# A nanobody interface with a FecR/PupR family regulator

The target was a FecR/PupR family sigma factor regulator from Pseudomonas aeruginosa.

Target sequence: MNSPQEQQQIRQQGAEWAIRLDGGDLDRSRREALDGWLAADPRHPAALALAQRTWKQLGSLAEPRTMVQTPASGGCSSR

Starting nanobody, numbered sequentially along the chain: EVQLVESGGGLVQPGGSLRLSCAASGRSIINYAMAWYRQAPGKGRELVAGIFDTGVAKYADSVKGRFTISRDNAKNTLYLQMNSLRPEDTAVYYCVAIDIRALGHSDTVSEDEVYWGQGTLVTVSS

Computed backbone of the complex, before any changes:
């Protein structure tokens, strides 16, 4: 029951909730649904947290940070 | 250690379509969250679309309904289908990947864990 398929489903549900939360669209009905989902499985809070960090990091690369620049990025993996 | 190479850019008329590809090598993308960014001349880099390793995707409002991000893990490739192109879509498009297992306790990811392609130019002009 702790199969890779089960872990995948939990991660997918976490990602879906992270996107809804990123949109700021939580009326009372959706808040209740989220609370129910979080309570249904002790693994669900961690999956949401990971998804929220993931989405935040994907979006943060647009911020004006000169320090994210890498030299010669076209070939950087080989140095 | 994943290397990303974009292709599919070019010159296209307004209303046209292009499909960008981002071929990954060195490692499988199965555990990576990926995204397309773009940078128009004289502007900052902006997120176009992101996709979780699970396939769940989100789009910038400016492209929603016109662009589709997808991934094919068997081909180790990320795609961006761009329809109904407009002149304001003109930019260099970049593929980016982040290993989700490297996102531990930190709110930020180190530069060593973010992988960028070299970019492919899309020009939308009459």
């Amino acid at each position: 029951m702790n199969s890779p398929q089960e872990q995948q489903q939990i991660r997918q549900q976490g990602a879906e909730w992270a996107i809804r939360l990123d949109g700021g669209d939580l009326d009372r009905s959706r808040r209740e649904a989220l609370d129910g989902w979080l309570a249904a499985d002790p693994r669900h809070p961690a999956a949401l947290a990971l998804a929220q960090r993931t989405w935040k990091q994907l979006g943060s690369l647009a911020e004006p940070r000169t320090m994210v620049q890498t030299p010669a990025s076209g070939g950087c993996s080989s140095r | 250690e994943v290397q990303l190479v974009e292709s599919g850019g070019g010159l296209v008329q307004p209303g046209g379509s292009l499909r960008l590809s981002c071929a990954a090598s060195g490692r499988s993308i199965i555990n990576y969250a990926m995204a397309w960014y773009r940078q128009a001349p004289g502007k900052g880099r902006e997120l176009v679309a992101g996709i979780f390793d699970t396939g769940v995707a989100k789009y910038a409002d400016s492209v929603k309904g016109r662009f589709t991000i997808s991934r094919d893990n068997a081909k180790n490739t990320l795609y961006l289908q761009m329809n109904s192109l407009r002149p304001e879509d003109t930019a260099v498009y970049y593929c980016v990947a982040i290993d989700i297992r490297a996102l531990g306790h930190s709110d930020t990811v180190s530069e060593d864990e973010v992988y960028w392609g070299q970019g492919t130019l899309v020009t939308v002009s009459s």

All structures and effects described here were predicted by computation, and none was measured in an experiment.

## CDR3 beside target Arg53 and Gln57

In step 1, carrying Gly104→Pro, the binder was predicted to bind about as well as the starting design. Glycine had made a backbone hydrogen bond to target Arg53, whereas proline only grazed that residue and target Leu50. Binder Leu103 also lost its packing against target Gln57. Neither loss appeared costly, but with no gain the mutation was set aside.

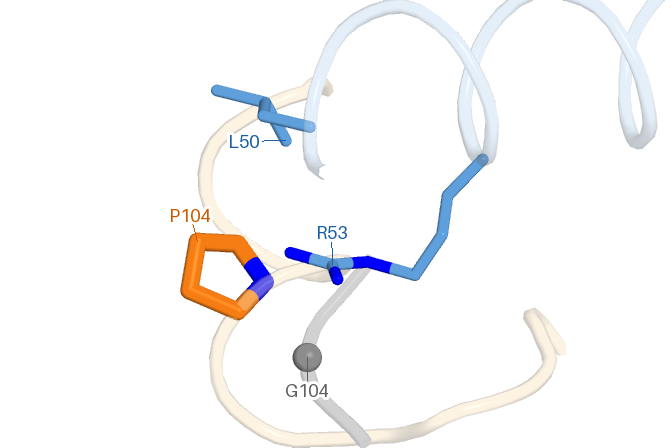
Gly104→Pro near target Leu50 and Arg53, with the old binder laid onto the new pose, the old residue gray, the new one orange and the target blue. The close-ups each come from a single predicted structure, whose polar contacts are dashed; the text follows the consensus of the predictions, so the two can differ.

The Leu103→His variant of step 2 brought no predicted gain or loss. Leucine had rested against target Thr54 and Gln57 and made a backbone hydrogen bond to Arg53. Histidine replaced these contacts with a hydrogen bond to target Gln57, apparently an even trade, and leucine stayed.

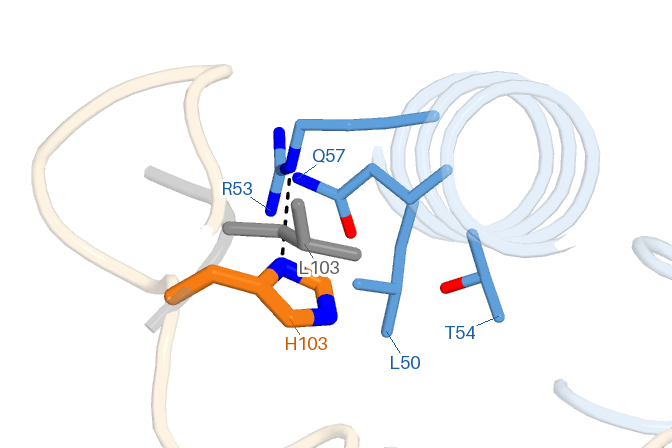
Leu103→His with target Leu50, Arg53, Thr54 and Gln57.

With Thr108→Asn present in step 3, the binder's hold was expected to stay about the same. Both small polar side chains merely brushed target Gln57, so there was probably little to change. The mutation was not kept.

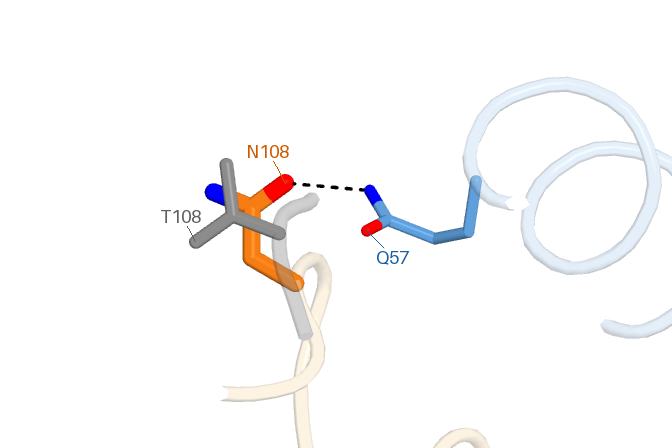
Thr108→Asn beside target Gln57.

When step 4 introduced Ile98→Leu + Asp107→Thr + Val114→Ile, the binder was predicted to bind about as strongly as before. The hydrophobic replacements kept their partners, target Gln57 and Leu58 for position 98 and target Leu61 for position 114. Binder position 107 lost its backbone hydrogen bond to target Gln57, and binder Leu103 stopped packing there. None of the mutations was carried forward.

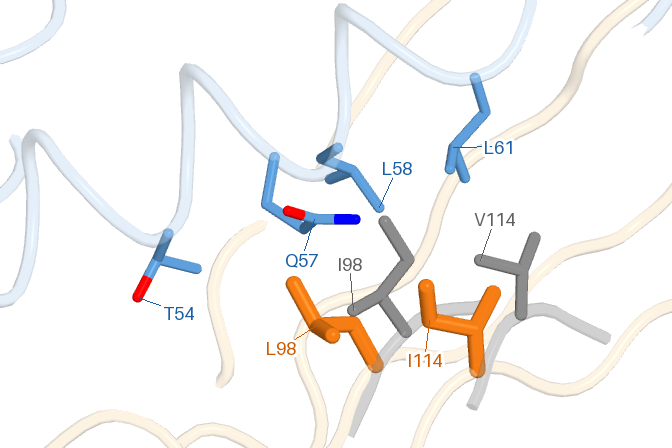
Ile98→Leu + Val114→Ile with target Thr54, Gln57, Leu58 and Leu61.

Carrying Asp107→Thr alone in step 5, the binder was modelled as binding like the best design so far, still the starting one. Threonine made no lasting contact with the target, which suggested that aspartate's backbone hydrogen bond to target Gln57 contributed little. Aspartate remained.

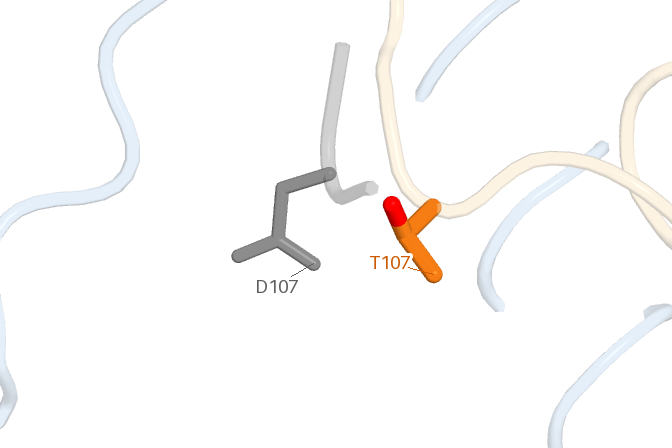
Asp107→Thr, with the old binder laid onto the new pose and no target residue near enough to draw.

## The CDRs around target Trp55, Gln57 and Leu58

The Phe52→Leu + Gly104→Ala + Thr108→Ser variant of step 6 was level in predicted binding and was not kept. In CDR2, the phenylalanine ring had spanned target Ala15, Ile19, Ala51, Thr54 and Trp55; the smaller leucine no longer packed against Ile19 or Ala51. Binder Ala104 and Ser108 touched the target only lightly, and the backbone hydrogen bonds from binder positions 104 and 107 disappeared. The contacts did not explain why these losses were tolerated.

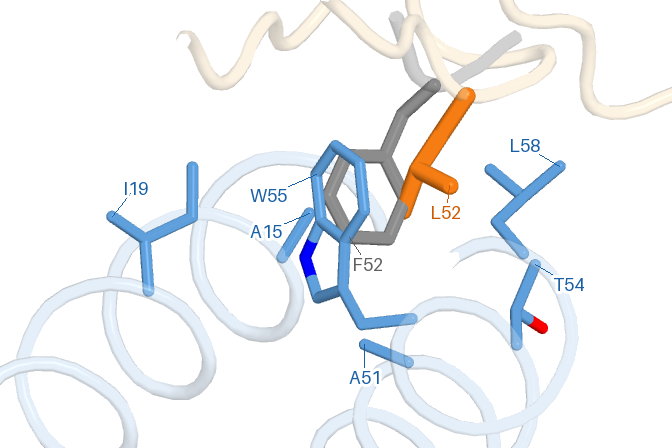
Phe52→Leu among target Ala15, Ile19, Ala51, Thr54, Trp55 and Leu58.

With Ala35→Val present in step 7, the binder's hold was predicted to loosen. This CDR1 alanine had only skimmed target Leu58, and valine pressed against it. However, binder Ala33 lost its own packing there, and framework Tyr37 lost its hydrogen bonds to the backbone of target Gly59 and Leu61. The branched side chain may have acted as a wedge, gaining contact at its neighbours' expense. Alanine was retained.

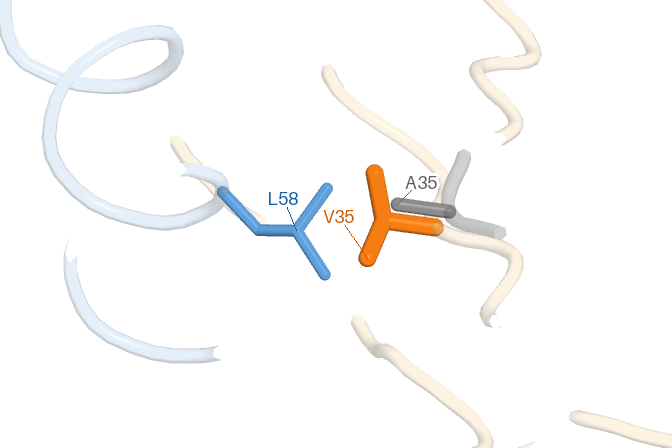
Ala35→Val beside target Leu58.

Mutated by Glu111→Ala in step 8, the binder was expected to bind about as strongly as the best design so far. Neither residue at this CDR3 position stayed in contact with the target, probably why removing the charge mattered little. Glutamate stayed.

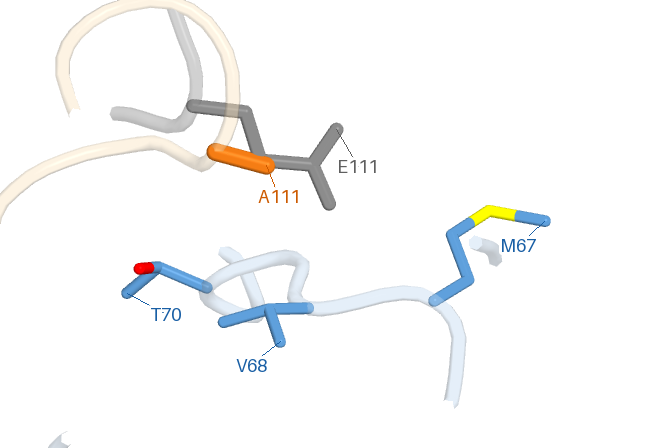
Glu111→Ala with target Met67, Val68 and Thr70.

Carrying Leu103→Val + Asp107→Ile + Val114→Ile in step 9, the binder was predicted to match the best design so far. Binder Val103 lay against target Arg53 and Thr54, but lacked leucine's backbone hydrogen bond and its packing against target Gln57. Binder Ile107 only grazed Gln57, while binder Ile114 still met target Leu61. The set offered no net benefit and was left behind.

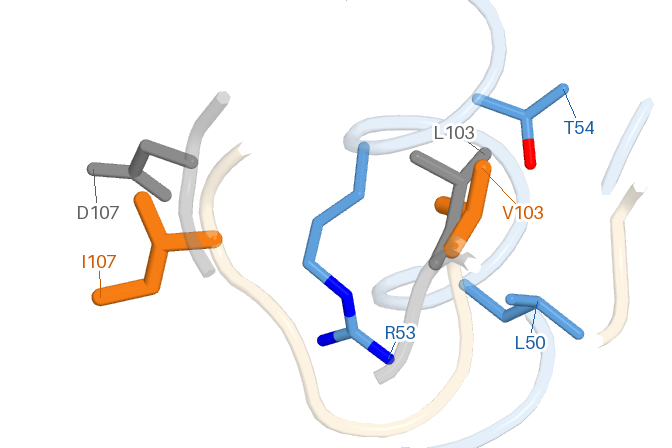
Leu103→Val + Asp107→Ile near target Leu50, Arg53 and Thr54, with the old binder laid onto the new pose.

The Gly50→Pro variant of step 10 showed neither gain nor loss in computed binding. This CDR2 glycine had scarcely reached target Trp55, whereas the proline ring sat against target Trp55 and Leu58. Proline's backbone restrictions might have offset the added packing, though the contacts did not show this. Glycine remained.

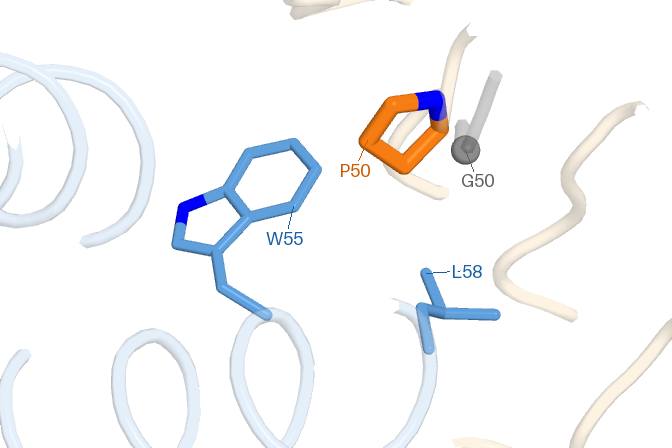
Gly50→Pro with target Trp55 and Leu58.

With Ile100→Thr + Thr108→Glu + Val109→Ile present in step 11, the modelled hold stayed much the same. Binder position 100 still brushed target Leu50 and Thr54, position 108 still brushed target Gln57, and position 109 still leaned on that glutamine. The side chains had changed without finding new partners, and the starting design remained the best so far.

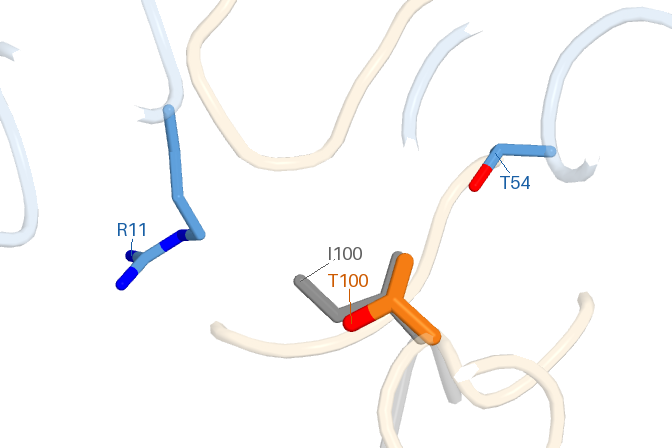
Ile100→Thr near target Arg11 and Thr54.

## CDR2 at target Gln12, CDR3 at target Leu50 and Arg53

When the binder was mutated by Thr54→Val in step 12, it was predicted to bind more strongly. Its CDR2 threonine had nestled against target Arg11 and Gln12. Valine kept that packing and added a backbone hydrogen bond to Gln12. Valine has nearly the shape of threonine, with a methyl in place of the hydroxyl, so its side chain could not have formed that bond. It may instead have suited the nonpolar stems of these long target side chains and let the loop settle. This variant became the best design so far.

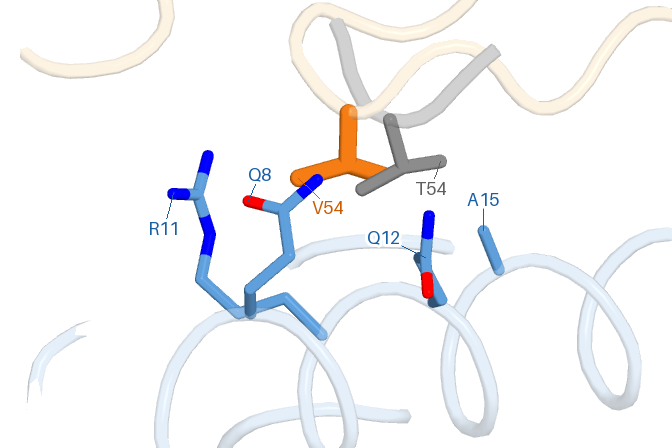
Binder Thr54→Val with target Gln8, Arg11, Gln12 and Ala15.

Carrying Asp107→Asn in step 13, the binder was expected to bind like that new best. Asparagine preserved the backbone hydrogen bond to target Gln57 while removing the negative charge, which again seemed unimportant here. The mutation was not adopted.

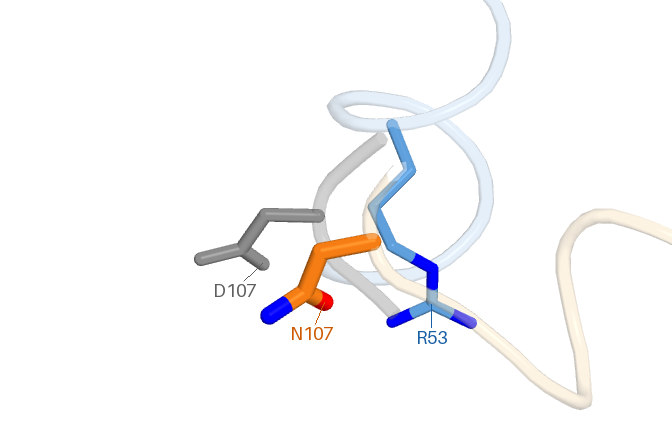
Asp107→Asn near target Arg53.

The Gly104→Leu variant of step 14 was a keeper, predicted to bind the target better. Position 104 exchanged its backbone hydrogen bond to target Arg53 for packing against target Leu50. Binder Leu103 and Asp107 now rested on Arg53, and framework Arg45 met target Ala62, although Asp107 lost its backbone hydrogen bond to target Gln57. Proline in step 1 and alanine in the combination of step 6 had only grazed Leu50, so leucine's advantage was plausibly its longer hydrophobic reach. Leu104 joined Val54 in the best design so far.

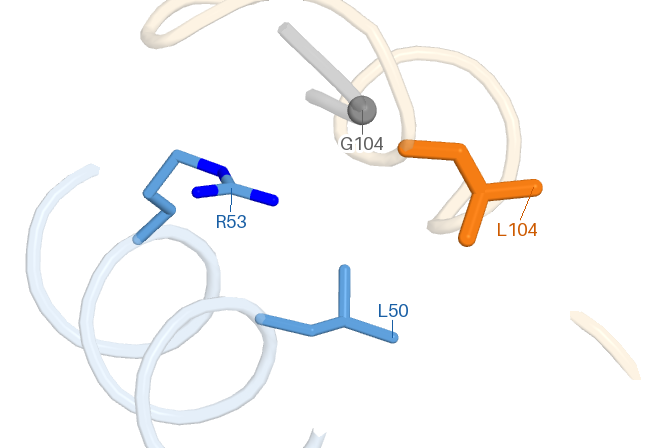
Gly104→Leu with target Leu50 and Arg53.

With Ser106→Arg present in step 15, the binder's grip was predicted to hold steady. A faint contact with target Arg53 became a backbone hydrogen bond. As in earlier steps, a backbone bond from this loop seemed to count for little, and serine stayed.

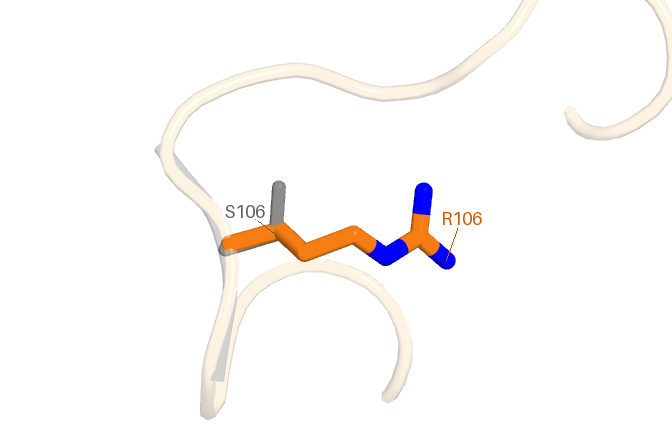
Ser106→Arg, with the old binder laid onto the new pose and no target residue near enough to draw.

Mutated by Ile100→Val in step 16, the binder was computed to bind about as strongly as before. Isoleucine had lightly touched target Arg11, Leu50 and Thr54, while the shorter valine settled against Leu50. The contacts did not explain why this closer fit brought no gain, and the variant was set aside.

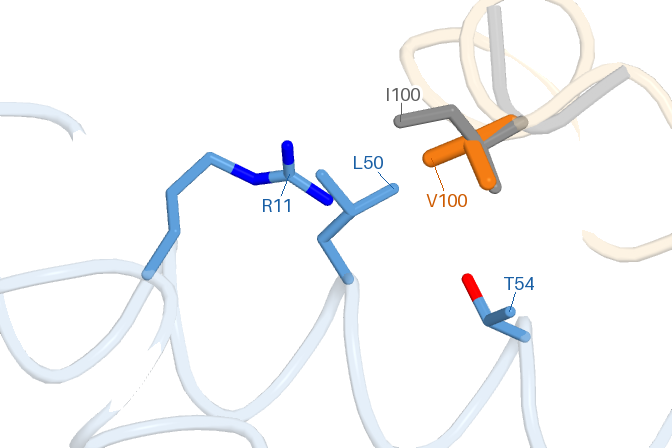
Ile100→Val with target Arg11, Leu50 and Thr54.

## The interface at target Ile19, Arg53 and Leu61

Carrying Lys58→Val + Ile100→Val + Ala102→Ile in step 17, the binder was predicted to bind better than the best design so far. In CDR2, Val58 kept lysine's packing against target Ile19 and Trp55 but gave up the salt bridge to target Asp22. Binder Val100 again met target Leu50, and position 102 had no lasting target contact before or after. Framework Arg45 traded its packing against target Ala62 for a hydrogen bond to the backbone of target Leu61.

A compact nonpolar residue may have suited the target's Ile19 and Trp55 patch better than a flexible, charged lysine. However, only Ile100→Val had been tried alone, with little effect, so no single mutation could be credited. All three were carried forward.

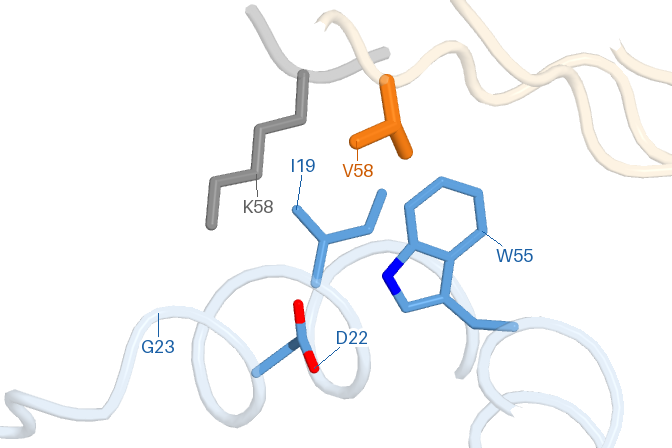
Lys58→Val with target Ile19, Asp22, Gly23 and Trp55.

The Ala57→Arg + Ser106→Thr + Val114→Thr variant of step 18 gave no predicted gain or loss. Binder positions 57 and 106 remained in glancing contact with target Ile19 and Arg53, respectively. Binder Thr114 still lay against target Leu61, probably because it kept valine's branched shape. The set was not kept.

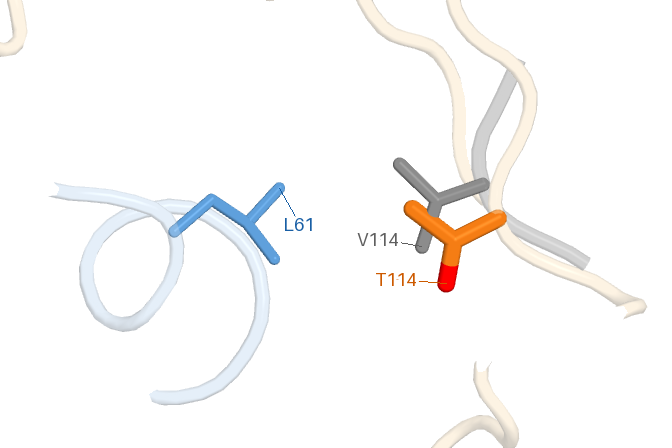
Val114→Thr beside target Leu61.

With Asp107→Ser present in step 19, the binder's hold was expected to remain about the same. Aspartate had packed against target Arg53, whereas serine only skimmed Arg53 and Gln57. Binder Arg45 also lost its hydrogen bond to the backbone of target Leu61. Neither contact appeared essential, and aspartate stayed.

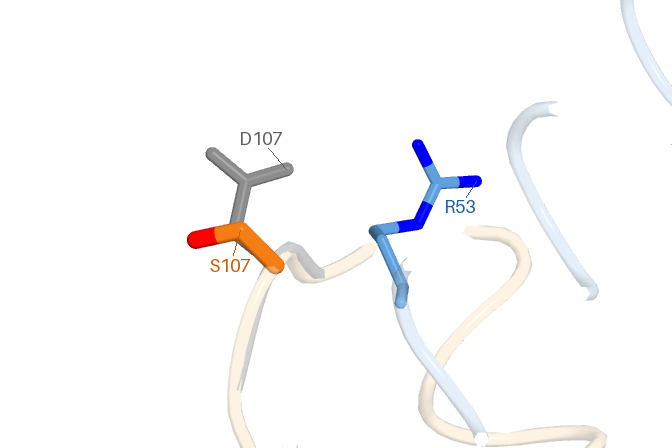
Asp107→Ser near target Arg53.

## The whole interface

The best design overall came from step 17 and carried Thr54→Val + Lys58→Val + Ile100→Val + Ala102→Ile + Gly104→Leu. It was predicted to bind far better than the starting design, and its interface was modelled with confidence.

Final sequence: EVQLVESGGGLVQPGGSLRLSCAASGRSIINYAMAWYRQAPGKGRELVAGIFDVGVAVYADSVKGRFTISRDNAKNTLYLQMNSLRPEDTAVYYCVAIDVRILLHSDTVSEDEVYWGQGTLVTVSS

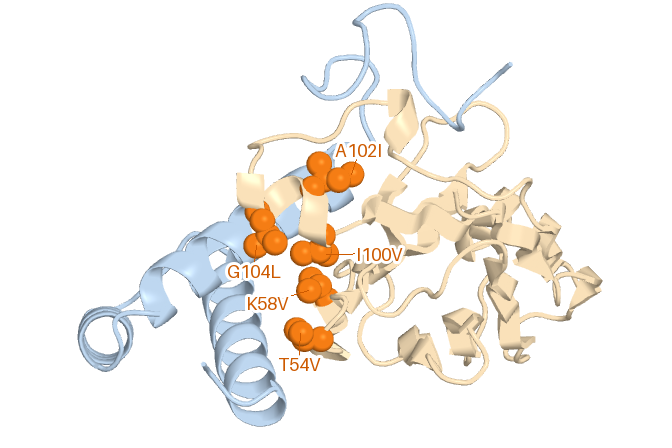
The final complex, with the target pale blue, the binder pale orange and the side chains that differ from the start as orange spheres.

The predictions favored a binder that covered the target's helices with fitted nonpolar side chains. In CDR2, Phe52 spanned target Ala15, Ile19, Ala51, Thr54 and Trp55, while acidic Asp53 formed a salt bridge with target Arg11. Binder Leu47 also met target Trp55, binder Ala33 and Ile98 covered target Leu58, and binder Val96, Val114 and Trp116 gathered around target Leu61. Binder Tyr37 hydrogen-bonded to the nearby target backbone, and binder Leu103 lay across target Arg53, Thr54 and Gln57. Several of these positions were never varied, so their importance was inferred from contacts alone.

The clearest predicted preferences were for valine at binder position 54, against target Arg11 and Gln12, and for leucine at 104, long enough to reach target Leu50. Valines at binder positions 58 and 100 with isoleucine at 102 were favored as a group. The mutations tried at binder positions 106 to 109 and 111 offered little, whatever their charge. The predictions favored keeping binder position 35 small, avoiding bulk beside target Leu58 that could disturb the packing of binder Ala33 and the hydrogen bonds of Tyr37.